The target is a lipoprotein from Flavobacterium.

Target sequence: MKNGILYFTFLILFSCGNQPYELRFDKYEDLKETTNPRIKGWFPNIINSDSYDLRSDSHLNICDFVKFSYSENQSYDSIFLKNPKVTVASFQQKIKENENLKPKWFPNSEEINLNDFEIVLADGFDVARKKSTKEIFCICNPYRFPIR

Starting binder sequence: QEVDLTPEEERQIDEIAKELLRRLRKTGDKVESENLKALIKRQLRKLSPDEDDEEAFERFVKENQ

Predicted complex (target, then binder):
Amino acid sequence: MKNGILYFTFLILFSCGNQPYELRFDKYEDLKETTNPRIKGWFPNIINSDSYDLRSDSHLNICDFVKFSYSENQSYDSIFLKNPKVTVASFQQKIKENENLKPKWFPNSEEINLNDFEIVLADGFDVARKKSTKEIFCICNPYRFPIR
Amino acid sequence: QEVDLTPEEERQIDEIAKELLRRLRKTGDKVESENLKALIKRQLRKLSPDEDDEEAFERFVKENQ
């Protein structure tokens, strides 16, 4: 009886130890000027000064989610031209595999489609752009690599 | 906003980087290799944010031969 209780308590503690790191910046300048430079490791290195409403939800050893908006499609065109393509199916699969960790502000897998999204691999993230709304969504699972 | 990592969290990030390095050493695919390097560099930025990415990567590889 006592050994079973200790074992159960130990398992509960491990399960509770992986809370996400949640970060939010209203403007690019707020991210750039942050006093904690470690925060830059939670975002892809492609973010530029045209960007705003930036957010990150990181599950350190499992999955990272990023979202930000931008003002002009031109500001990100080169990223989507120069980087390797990721298929819609591959991006959808990565969302589905991490559905239990996904923040509400990140799209569901069924919202991703070829007509509205273009998707590339950049700075270790799968990076999806919805040009009509000028939004970028990034997902990274360090243990699962994208299939092109 | 502030991110203070606990020693356990730093160990977890380091463990992820080591696993990614093991996979990098096994892969023969060029695109996968570049992606694994980018992932390792991003993990190292969380641990040593003021270090140059290439320098941090080279140091990490030497430390984990």
């Amino acid at each position: 009886m006592k050994n079973g209780i200790l074992y159960f308590t130990f398992l509960i503690l491990f399960s509770c130890g992986n809370q996400p790191y949640e970060l939010r910046f209203d403007k690019y300048e707020d991210l750039k000027e942050t006093t904690n430079p470690r925060i830059k490791g939670w975002f892809p290195n492609i973010i530029n000064s045209d960007s705003y409403d930036l957010r990150s939800d990181s599950h350190l050893n499992i999955c990272d989610f990023v979202k930000f908006s931008y003002s002009e499609n031109q500001s990100y065109d080169s990223i989507f031209l120069k980087n390797p393509k990721v298929t819609v199916a591959s991006f959808q699969q990565k969302i589905k595999e991490n559905e239990n960790l996904k923040p509400k502000w990140f799209p569901n897998s069924e919202e991703i489609n070829l007509n509205d999204f273009e998707i590339v691999l950049a700075d270790g993230f799968d990076v999806a752009r919805k040009k009509s709304t000028k939004e970028i969504f990034c997902i990274c699972n360090p243990y699962r690599f994208p299939i092109r | 906003q502030e991110v203070d990592l606990t020693p356990e969290e730093e160990r977890q990030i380091d463990e992820i980087a080591k696993e990614l390095l093991r996979r990098l050493r096994k892969t023969g695919d060029k695109v996968e290799s570049e992606n694994l390097k980018a992932l390792i560099k991003r993990q190292l930025r969380k641990l040593s944010p003021d270090e140059d990415d290439e320098e941090a990567f080279e140091r990490f590889v030497k430390e984990n031969q």

All structures and effects described here are computed rather than measured, each effect resting on a model's assessment of the predicted interface.

## Trial 1: Positions 39, 42 and 46

The binder's second helix receives three substitutions: leucine 39 to serine, arginine 42 to glutamine and lysine 46 to tyrosine. Predicted binding is greatly reduced, and the starting design remains the current lead.

Originally, binder Leu39 rests against target Gly124 and Phe145, while binder Arg42 and Lys46 both form salt bridges with target Asp64. The variant cannot be placed reliably, so its contacts are unknown. Removing a hydrophobic side chain and both positive partners of one carboxylate plausibly explains the decline.

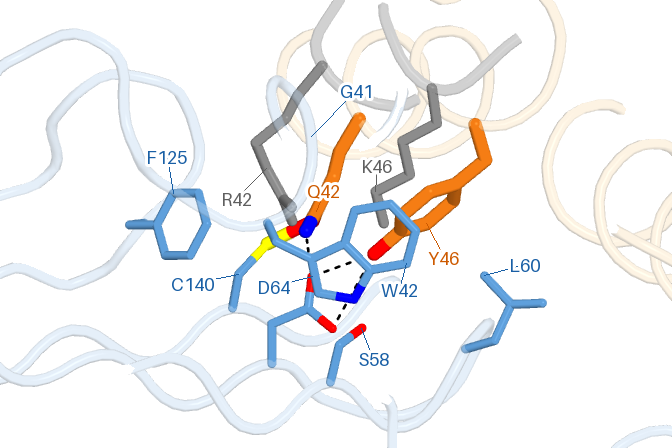
Lysine 46 to tyrosine and arginine 42 to glutamine near target Trp42 and Asp64, with old side chains gray, new ones orange and target residues blue. In every panel, a dashed line is a polar contact in that particular model; the text follows the consensus of the predictions, so the two can differ.

## Trial 2: Positions 20, 34 and 38

Changing leucine 20 to tyrosine, glutamate 34 to leucine and alanine 38 to glycine is computed to be favorable. This variant becomes the current lead.

Where binder Leu20 met target Pro142, the tyrosine lies against target Tyr143 and Phe145, an aromatic surface well suited to another ring. Binder Leu34 reaches target Pro84, whereas the glutamate had no stable partner. Binder Gly38 gives up most of the alanine's contact with target Asp123. The added nonpolar packing probably outweighs that loss, though the individual contributions cannot be separated.

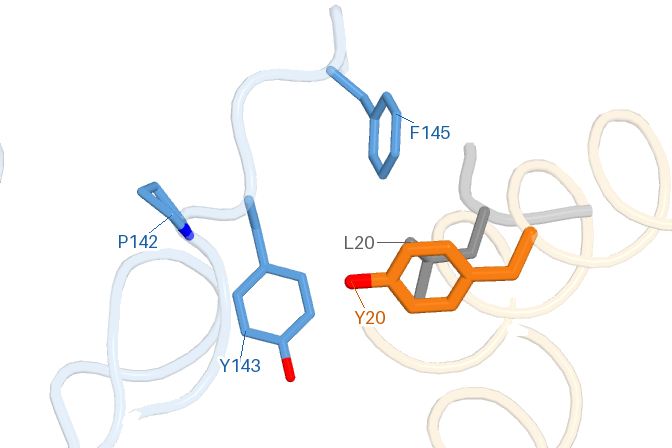
Leucine 20 to tyrosine, beside target Pro142, Tyr143 and Phe145.

## Trial 3: Positions 10 and 19

With glutamate 10 to arginine and glutamate 19 to alanine, the design is expected to be a weaker binder than the current lead and is set aside.

Binder Glu10 forms a salt bridge with target Arg38, and reversing its charge puts two positive groups close together. Binder Ala19 only grazes target Phe145, against which the longer glutamate rested. Binder Arg42 also loses contact with target Cys140. Charge repulsion and thinner packing may both contribute.

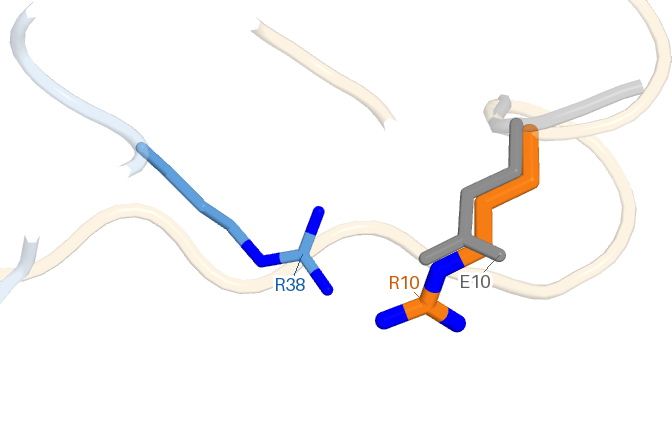
Glutamate 10 to arginine, opposite target Arg38.

## Trial 4: Positions 16 and 46

This trial changes isoleucine 16 to valine and lysine 46 to arginine. Predicted binding is improved, and both substitutions are carried forward in the current lead.

Binder Arg46 keeps the lysine's contacts with target Arg38, Gly41 and Trp42. It adds a hydrogen bond to the target's Gly41 backbone and a salt bridge with Asp64, which the lysine no longer made in the preceding lead. Arginine's broad guanidinium group can engage several oxygen atoms at once, a likely advantage here.

Binder Val16 retains target Asn61 and Phe145 but leaves Tyr143, which binder Leu36 now touches. Binder Arg42 also gains packing and a hydrogen bond with target Asp123, so the benefit cannot be assigned to one position.

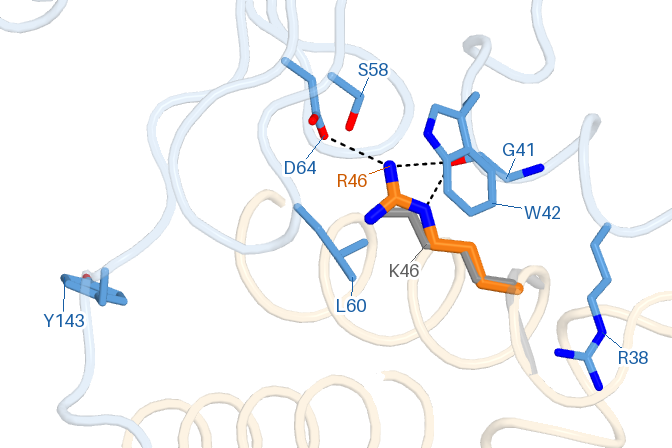
Lysine 46 to arginine, among target Arg38, Gly41, Trp42 and Asp64.

## Trial 5: Positions 2 and 14

Glutamate 2 to histidine and aspartate 14 to glutamate leave predicted binding essentially unchanged. The current lead stays.

Binder Glu2 only brushes target Asn36, and the histidine adds an equally faint contact with target Ile39. Neither acid at binder position 14 engages the target consistently. Both side chains appear peripheral to recognition.

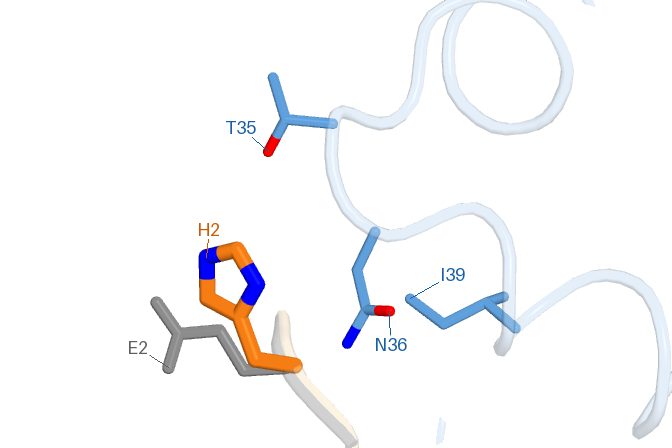
Glutamate 2 to histidine, near target Thr35, Asn36 and Ile39.

## Trial 6: Positions 28, 36 and 52

The substitutions are glycine 28 to serine, leucine 36 to tyrosine and aspartate 52 to glutamate. By the model, the variant is about as likely to bind as the current lead, which is retained.

Binder loop positions 28 and 52 have no lasting target contact before or after. Binder Tyr36 loses the leucine's packing against target Tyr143, suggesting that this particular contact is dispensable.

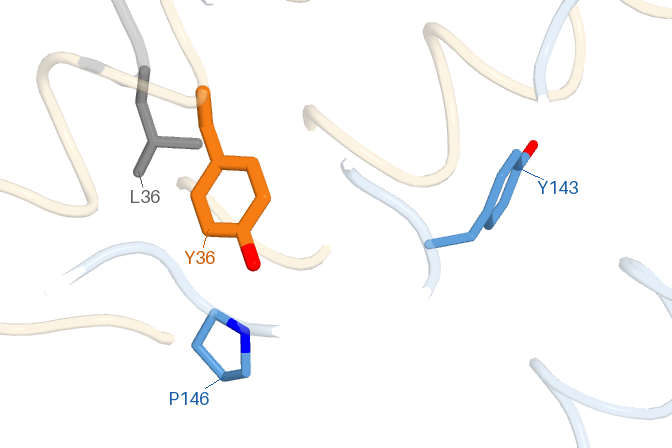
Leucine 36 to tyrosine, with target Tyr143 and Pro146.

## Trial 7: Positions 9, 19 and 23

Combining glutamate 9 to leucine, glutamate 19 to alanine and arginine 23 to isoleucine gives a poorer predicted binder, which is not kept.

Binder Leu9 still meets target Leu60, but loses the glutamate's hydrogen bond and packing with target Tyr21. Binder Ala19 and Ile23 both touch target Phe145, although the isoleucine lacks the arginine's contact with target Tyr143. A new contact between binder Arg46 and target Leu60 apparently does not make up for the losses at the two tyrosines.

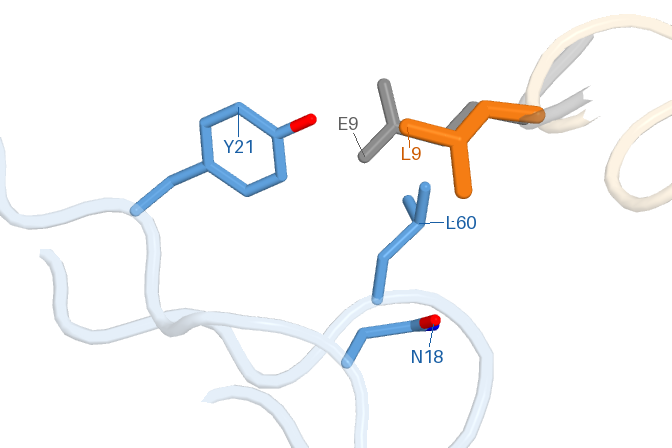
Glutamate 9 to leucine, beside target Asn18, Tyr21 and Leu60.

## Trial 8: Positions 19 and 43

After glutamate 19 to phenylalanine and glutamine 43 to histidine, the design is much less likely to bind, by the model. Neither substitution is adopted.

In the current lead, binder Glu19 lies against target Phe145 and binder Gln43 hydrogen bonds to target Asn61. Rigid rings may fit these sites less well than flexible polar chains. However, the model finds no dependable arrangement for the variant, so the cause remains uncertain.

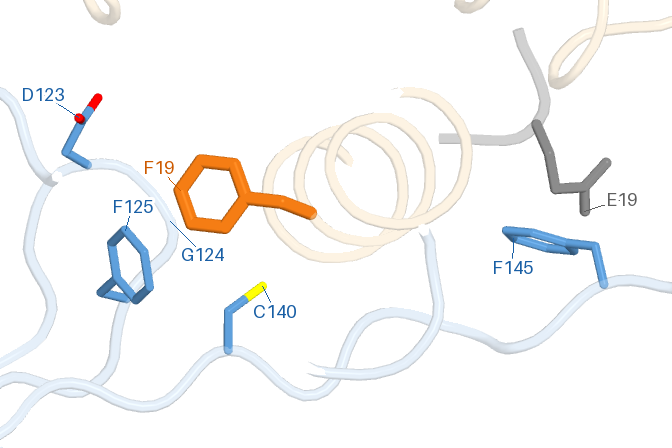
Glutamate 19 to phenylalanine, with the variant overlaid on the earlier design's pose and target Phe125, Cys140 and Phe145 among the residues drawn.

## Trial 9: Positions 1, 19 and 45

Here the changes are glutamine 1 to phenylalanine, glutamate 19 to methionine and arginine 45 to lysine. The set is computed to be unfavorable, and the current lead stands.

Binder Phe1 abandons the glutamine's contacts with target Leu23 and Arg24, and binder Met19 fails to hold target Phe145. Binder Lys45 stays against target Lys40 and Gly41, but lacks the arginine's hydrogen bond to the Lys40 backbone and its salt bridge with target Asp123. Binder Arg42 picks up that salt bridge while losing its bond to target Gly41. Any of these scattered losses could matter.

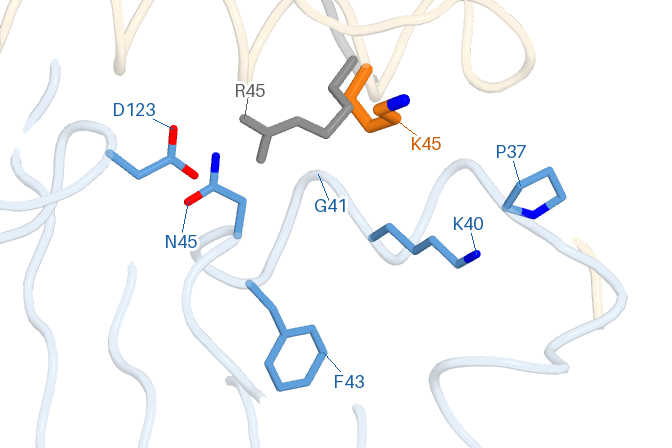
Arginine 45 to lysine, near target Lys40, Gly41 and Asp123.

## Trial 10: Positions 36 and 52

Leucine 36 to tyrosine and aspartate 52 to glutamate recur, now with binder Gly28 intact. Predicted binding is about the same as for the current lead, which is kept.

Binder Tyr36 again makes no stable target contact, and neither does Glu52. Elsewhere, binder Val31 and Arg45 gain contacts while binder Ile13 leaves target Leu60. Comparison with trial 6 suggests that the serine at position 28 had little effect.

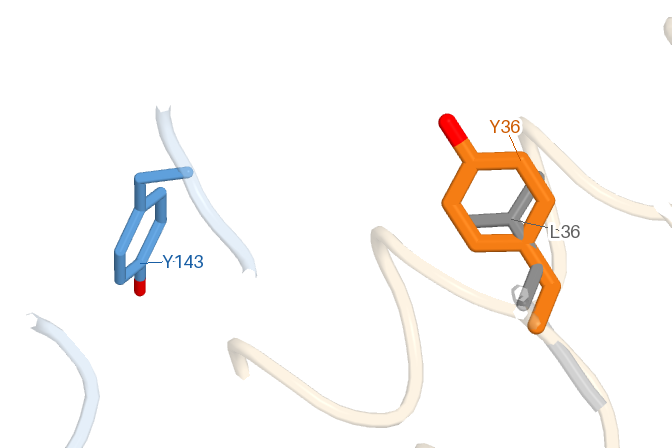
Leucine 36 to tyrosine, shown with target Tyr143.

## Trial 11: Positions 4, 23 and 47

A variant carrying aspartate 4 to phenylalanine, arginine 23 to histidine and leucine 47 to histidine is expected to be a far weaker binder. It is discarded.

Binder positions 4 and 47 have only glancing contacts to begin with, and the new rings add none. Binder His23 loses both target Tyr143 and Phe145, which the longer arginine spanned. Binder Val16, Arg42 and Arg45 each shed a contact too, suggesting that both helices sit less snugly.

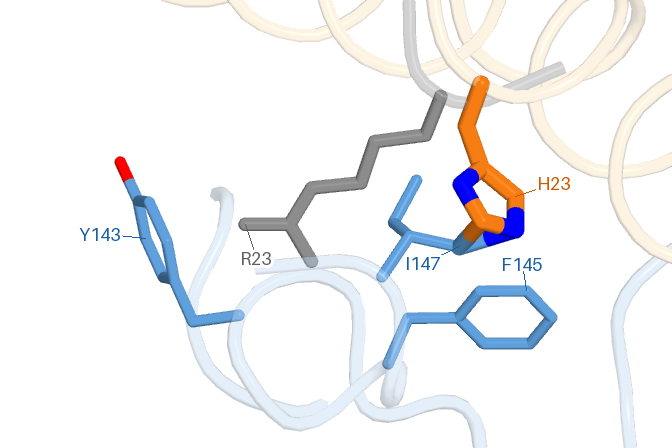
Arginine 23 to histidine, near target Tyr143, Phe145 and Ile147.

## Trial 12: Positions 10, 19 and 45

Glutamate 10 to tyrosine accompanies glutamate 19 to proline and arginine 45 to lysine. Predicted binding is sharply reduced, leaving the current lead in place.

Binder Tyr10 touches and hydrogen bonds to target Arg38, but offers no opposite charge. Binder Lys45 again lacks the polar bonds to target Lys40 and Asp123, and binder Arg42 loses its bonds to the target backbone. Binder Pro19 still touches target Phe145, yet proline has no amide hydrogen to donate within a helix and may impose a further cost.

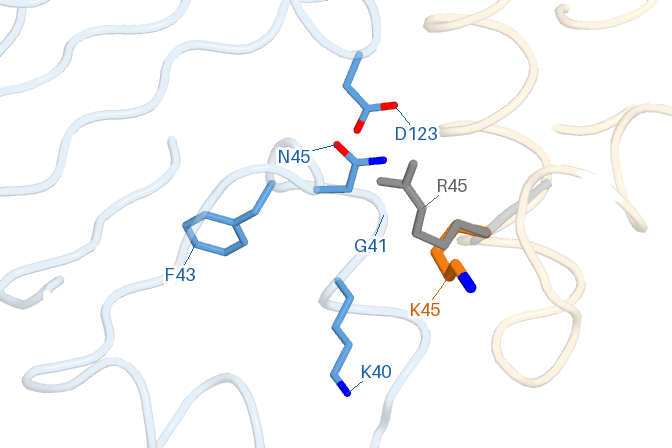
Arginine 45 to lysine, with target Lys40, Gly41, Phe43 and Asp123.

## Trial 13: Positions 9, 34 and 46

Together, glutamate 9 to glutamine, leucine 34 to arginine and arginine 46 to leucine are computed to be strongly unfavorable. None is carried forward.

Binder Leu46 preserves packing against target Gly41 and Trp42, but its hydrocarbon side chain cannot bond to the Gly41 backbone or pair with target Asp64. Filling this site thus seems insufficient without the polar interactions. Other losses may share the blame: binder Arg34 leaves target Leu121, binder Gln9 keeps only the hydrogen bond at target Tyr21, and the first helix loses some contact with target Tyr143 and Phe145.

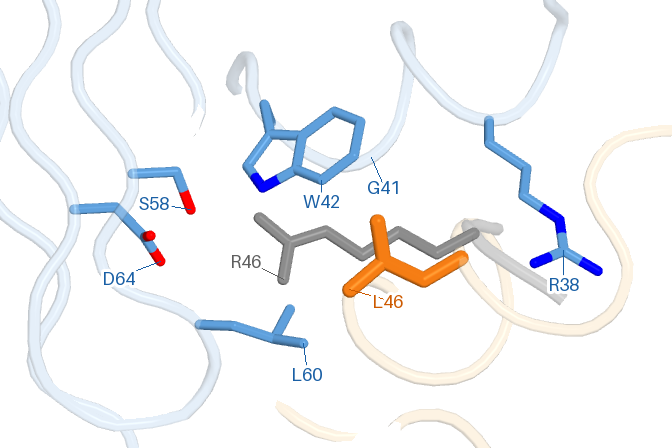
Arginine 46 to leucine, beside target Gly41, Trp42 and Asp64.

## Trial 14: Positions 16 and 20

Changing valine 16 to phenylalanine and tyrosine 20 to phenylalanine yields a comparable predicted binder, so the current lead is not replaced.

Binder Phe20 covers target Pro142 and Tyr143 as the tyrosine does in the current lead, implying little need for the hydroxyl. Binder Phe16 keeps target Asn61 and trades Phe145 for Tyr143, from which binder Arg23 and Leu36 withdraw. This aromatic patch seems to accept more than one packing arrangement.

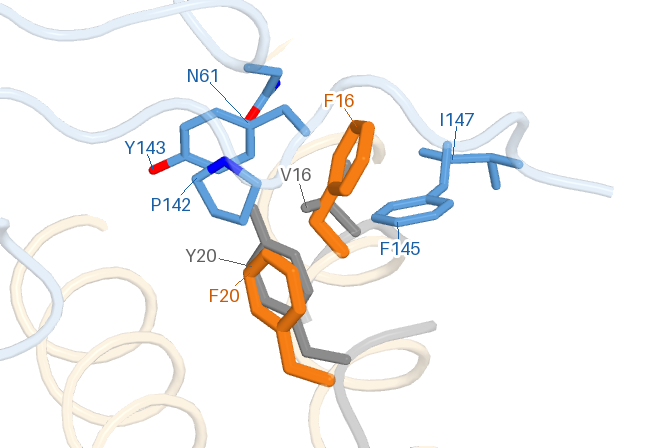
Valine 16 to phenylalanine and tyrosine 20 to phenylalanine, near target Asn61, Pro142, Tyr143 and Phe145.

## Trial 15: Positions 13, 15 and 45

This variant combines isoleucine 13 to lysine, glutamate 15 to aspartate and arginine 45 to lysine. The model finds it far less likely to bind, and it is dropped.

Binder Lys13 exchanges hydrophobic packing against target Leu60 for a hydrogen bond to target Asn61. Binder Asp15 loses only a faint contact with target Arg148, while binder Leu5 slips off target Trp42. Binder Lys45 once more misses the bonds to target Lys40 and Asp123. That repeated pattern suggests charge alone cannot replace arginine here, although the lysine is never tested by itself.

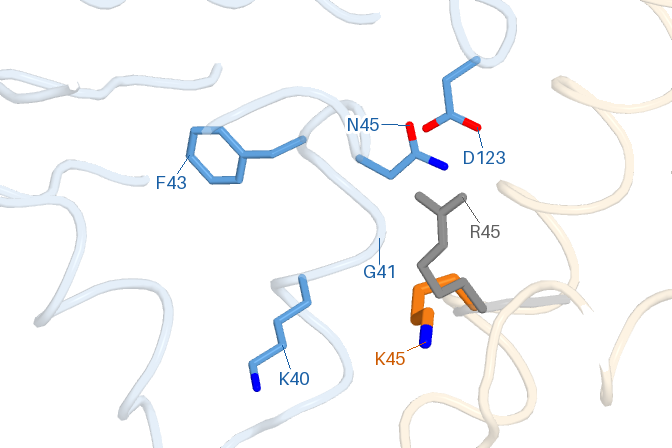
Arginine 45 to lysine, among target Lys40, Gly41, Asn45 and Asp123.

## Trial 16: Positions 9, 35 and 43

With glutamate 9 to aspartate, asparagine 35 to leucine and glutamine 43 to leucine, the design is a much poorer predicted binder. The current lead holds.

No trustworthy complex emerges, so only the old contacts offer clues. Shortening binder Glu9 may put target Tyr21 out of reach, and a leucine side chain cannot reproduce the hydrogen bond from binder Gln43 to target Asn61. Whether binder position 35 still meets target Leu121 is unknown.

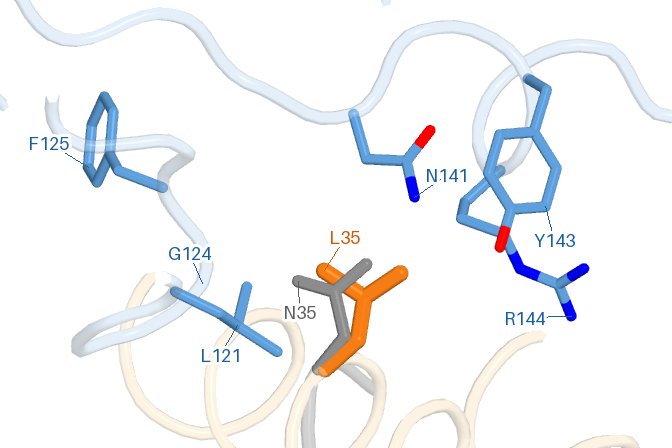
Asparagine 35 to leucine, with target Leu121, Gly124 and Phe125.

## Trial 17: Positions 3 and 23

The substitutions are valine 3 to threonine and arginine 23 to leucine. Predicted binding is reduced, and neither is retained.

Binder Val3 nestles among target Tyr21, Leu23, Ile39 and Trp42. Threonine has nearly the same shape, but carries a hydroxyl in place of a methyl; it hydrogen bonds to target Asn36 and loses this packing. Binder Gln1 also detaches from target Leu23 and Arg24. Because binder Leu23 maintains contact with target Tyr143 and Phe145, polarity at position 3 is the likelier cause.

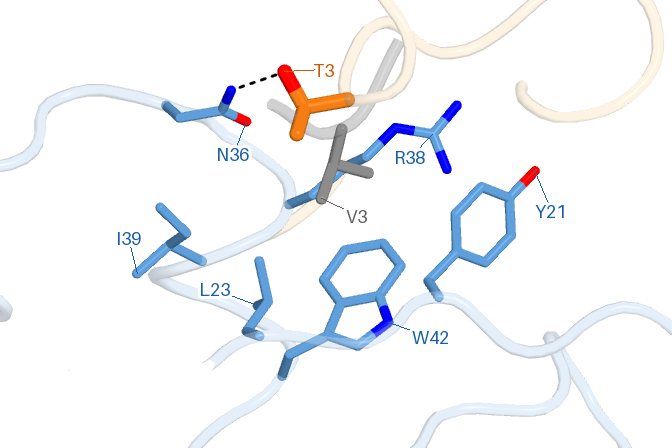
Valine 3 to threonine, among target Tyr21, Leu23, Asn36, Ile39 and Trp42.

## Trial 18: Positions 8, 12 and 36

Glutamate 8 to glutamine, glutamine 12 to asparagine and leucine 36 to isoleucine produce what is expected to be a weaker binder. The current lead remains.

Binder position 8 has no stable partner in either form. The shorter binder Asn12 loses target Ile147 and merely skims target Asn61. Binder Ile36 leaves target Tyr143, and binder Val16 and Arg42 each lose a contact, but the same losses were tolerated in trial 14. This points tentatively to position 12.

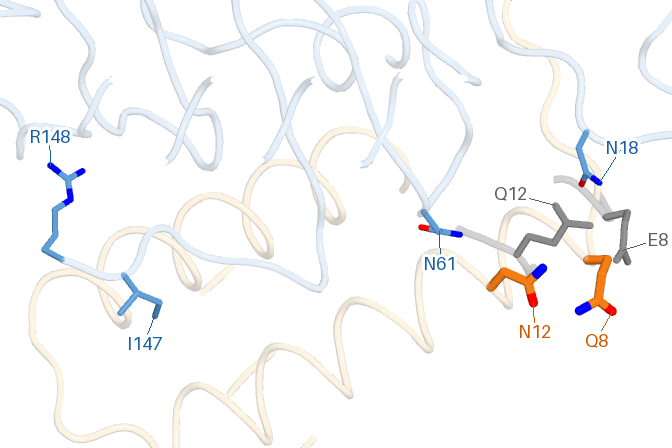
Glutamine 12 to asparagine and glutamate 8 to glutamine, near target Asn61, Ile147 and Arg148.

## The resulting design and the target's preferences

The best design overall comes from trial 4. It carries isoleucine 16 to valine, leucine 20 to tyrosine, glutamate 34 to leucine, alanine 38 to glycine and lysine 46 to arginine. Its interface is modelled with confidence, and it is expected to be a much stronger binder than the starting design.

Final binder sequence: QEVDLTPEEERQIDEVAKEYLRRLRKTGDKVESLNLKGLIKRQLRRLSPDEDDEEAFERFVKENQ

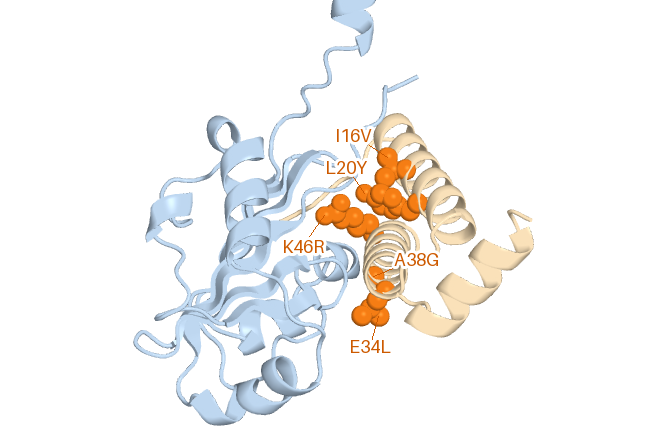
The whole final complex, with the target pale blue, the binder pale orange and side chains that differ from the start as orange spheres.

On the binder's second helix, the predictions favor arginines at positions 42, 45 and 46. These pair with target Asp64 and Asp123 while hydrogen bonding to the target backbone at Lys40, Gly41 and Asp123. Supporting them are a nonpolar residue at binder position 34, against target Pro84 and Leu121, and a glutamine at 43, bonded to target Asn61.

Near the binder's amino terminus, the predictions favor hydrophobic side chains at positions 3, 5 and 13, facing target Tyr21, Trp42 and Leu60. Glutamates at binder positions 9 and 10 complement target Tyr21 and Arg38, respectively. Farther along, an aromatic ring at 20, a nonpolar residue at 16 and the long side chains of binder Gln12, Glu19 and Arg23 cover the target loop from Pro142 to Ile147.

Since every trial combines substitutions, preferences at single positions remain inferences. Within that limit, the predictions argue against replacing the interface arginines or Glu19, placing a positive charge beside target Arg38, making the hydrophobic positions 3 and 13 polar, or putting proline within the first helix.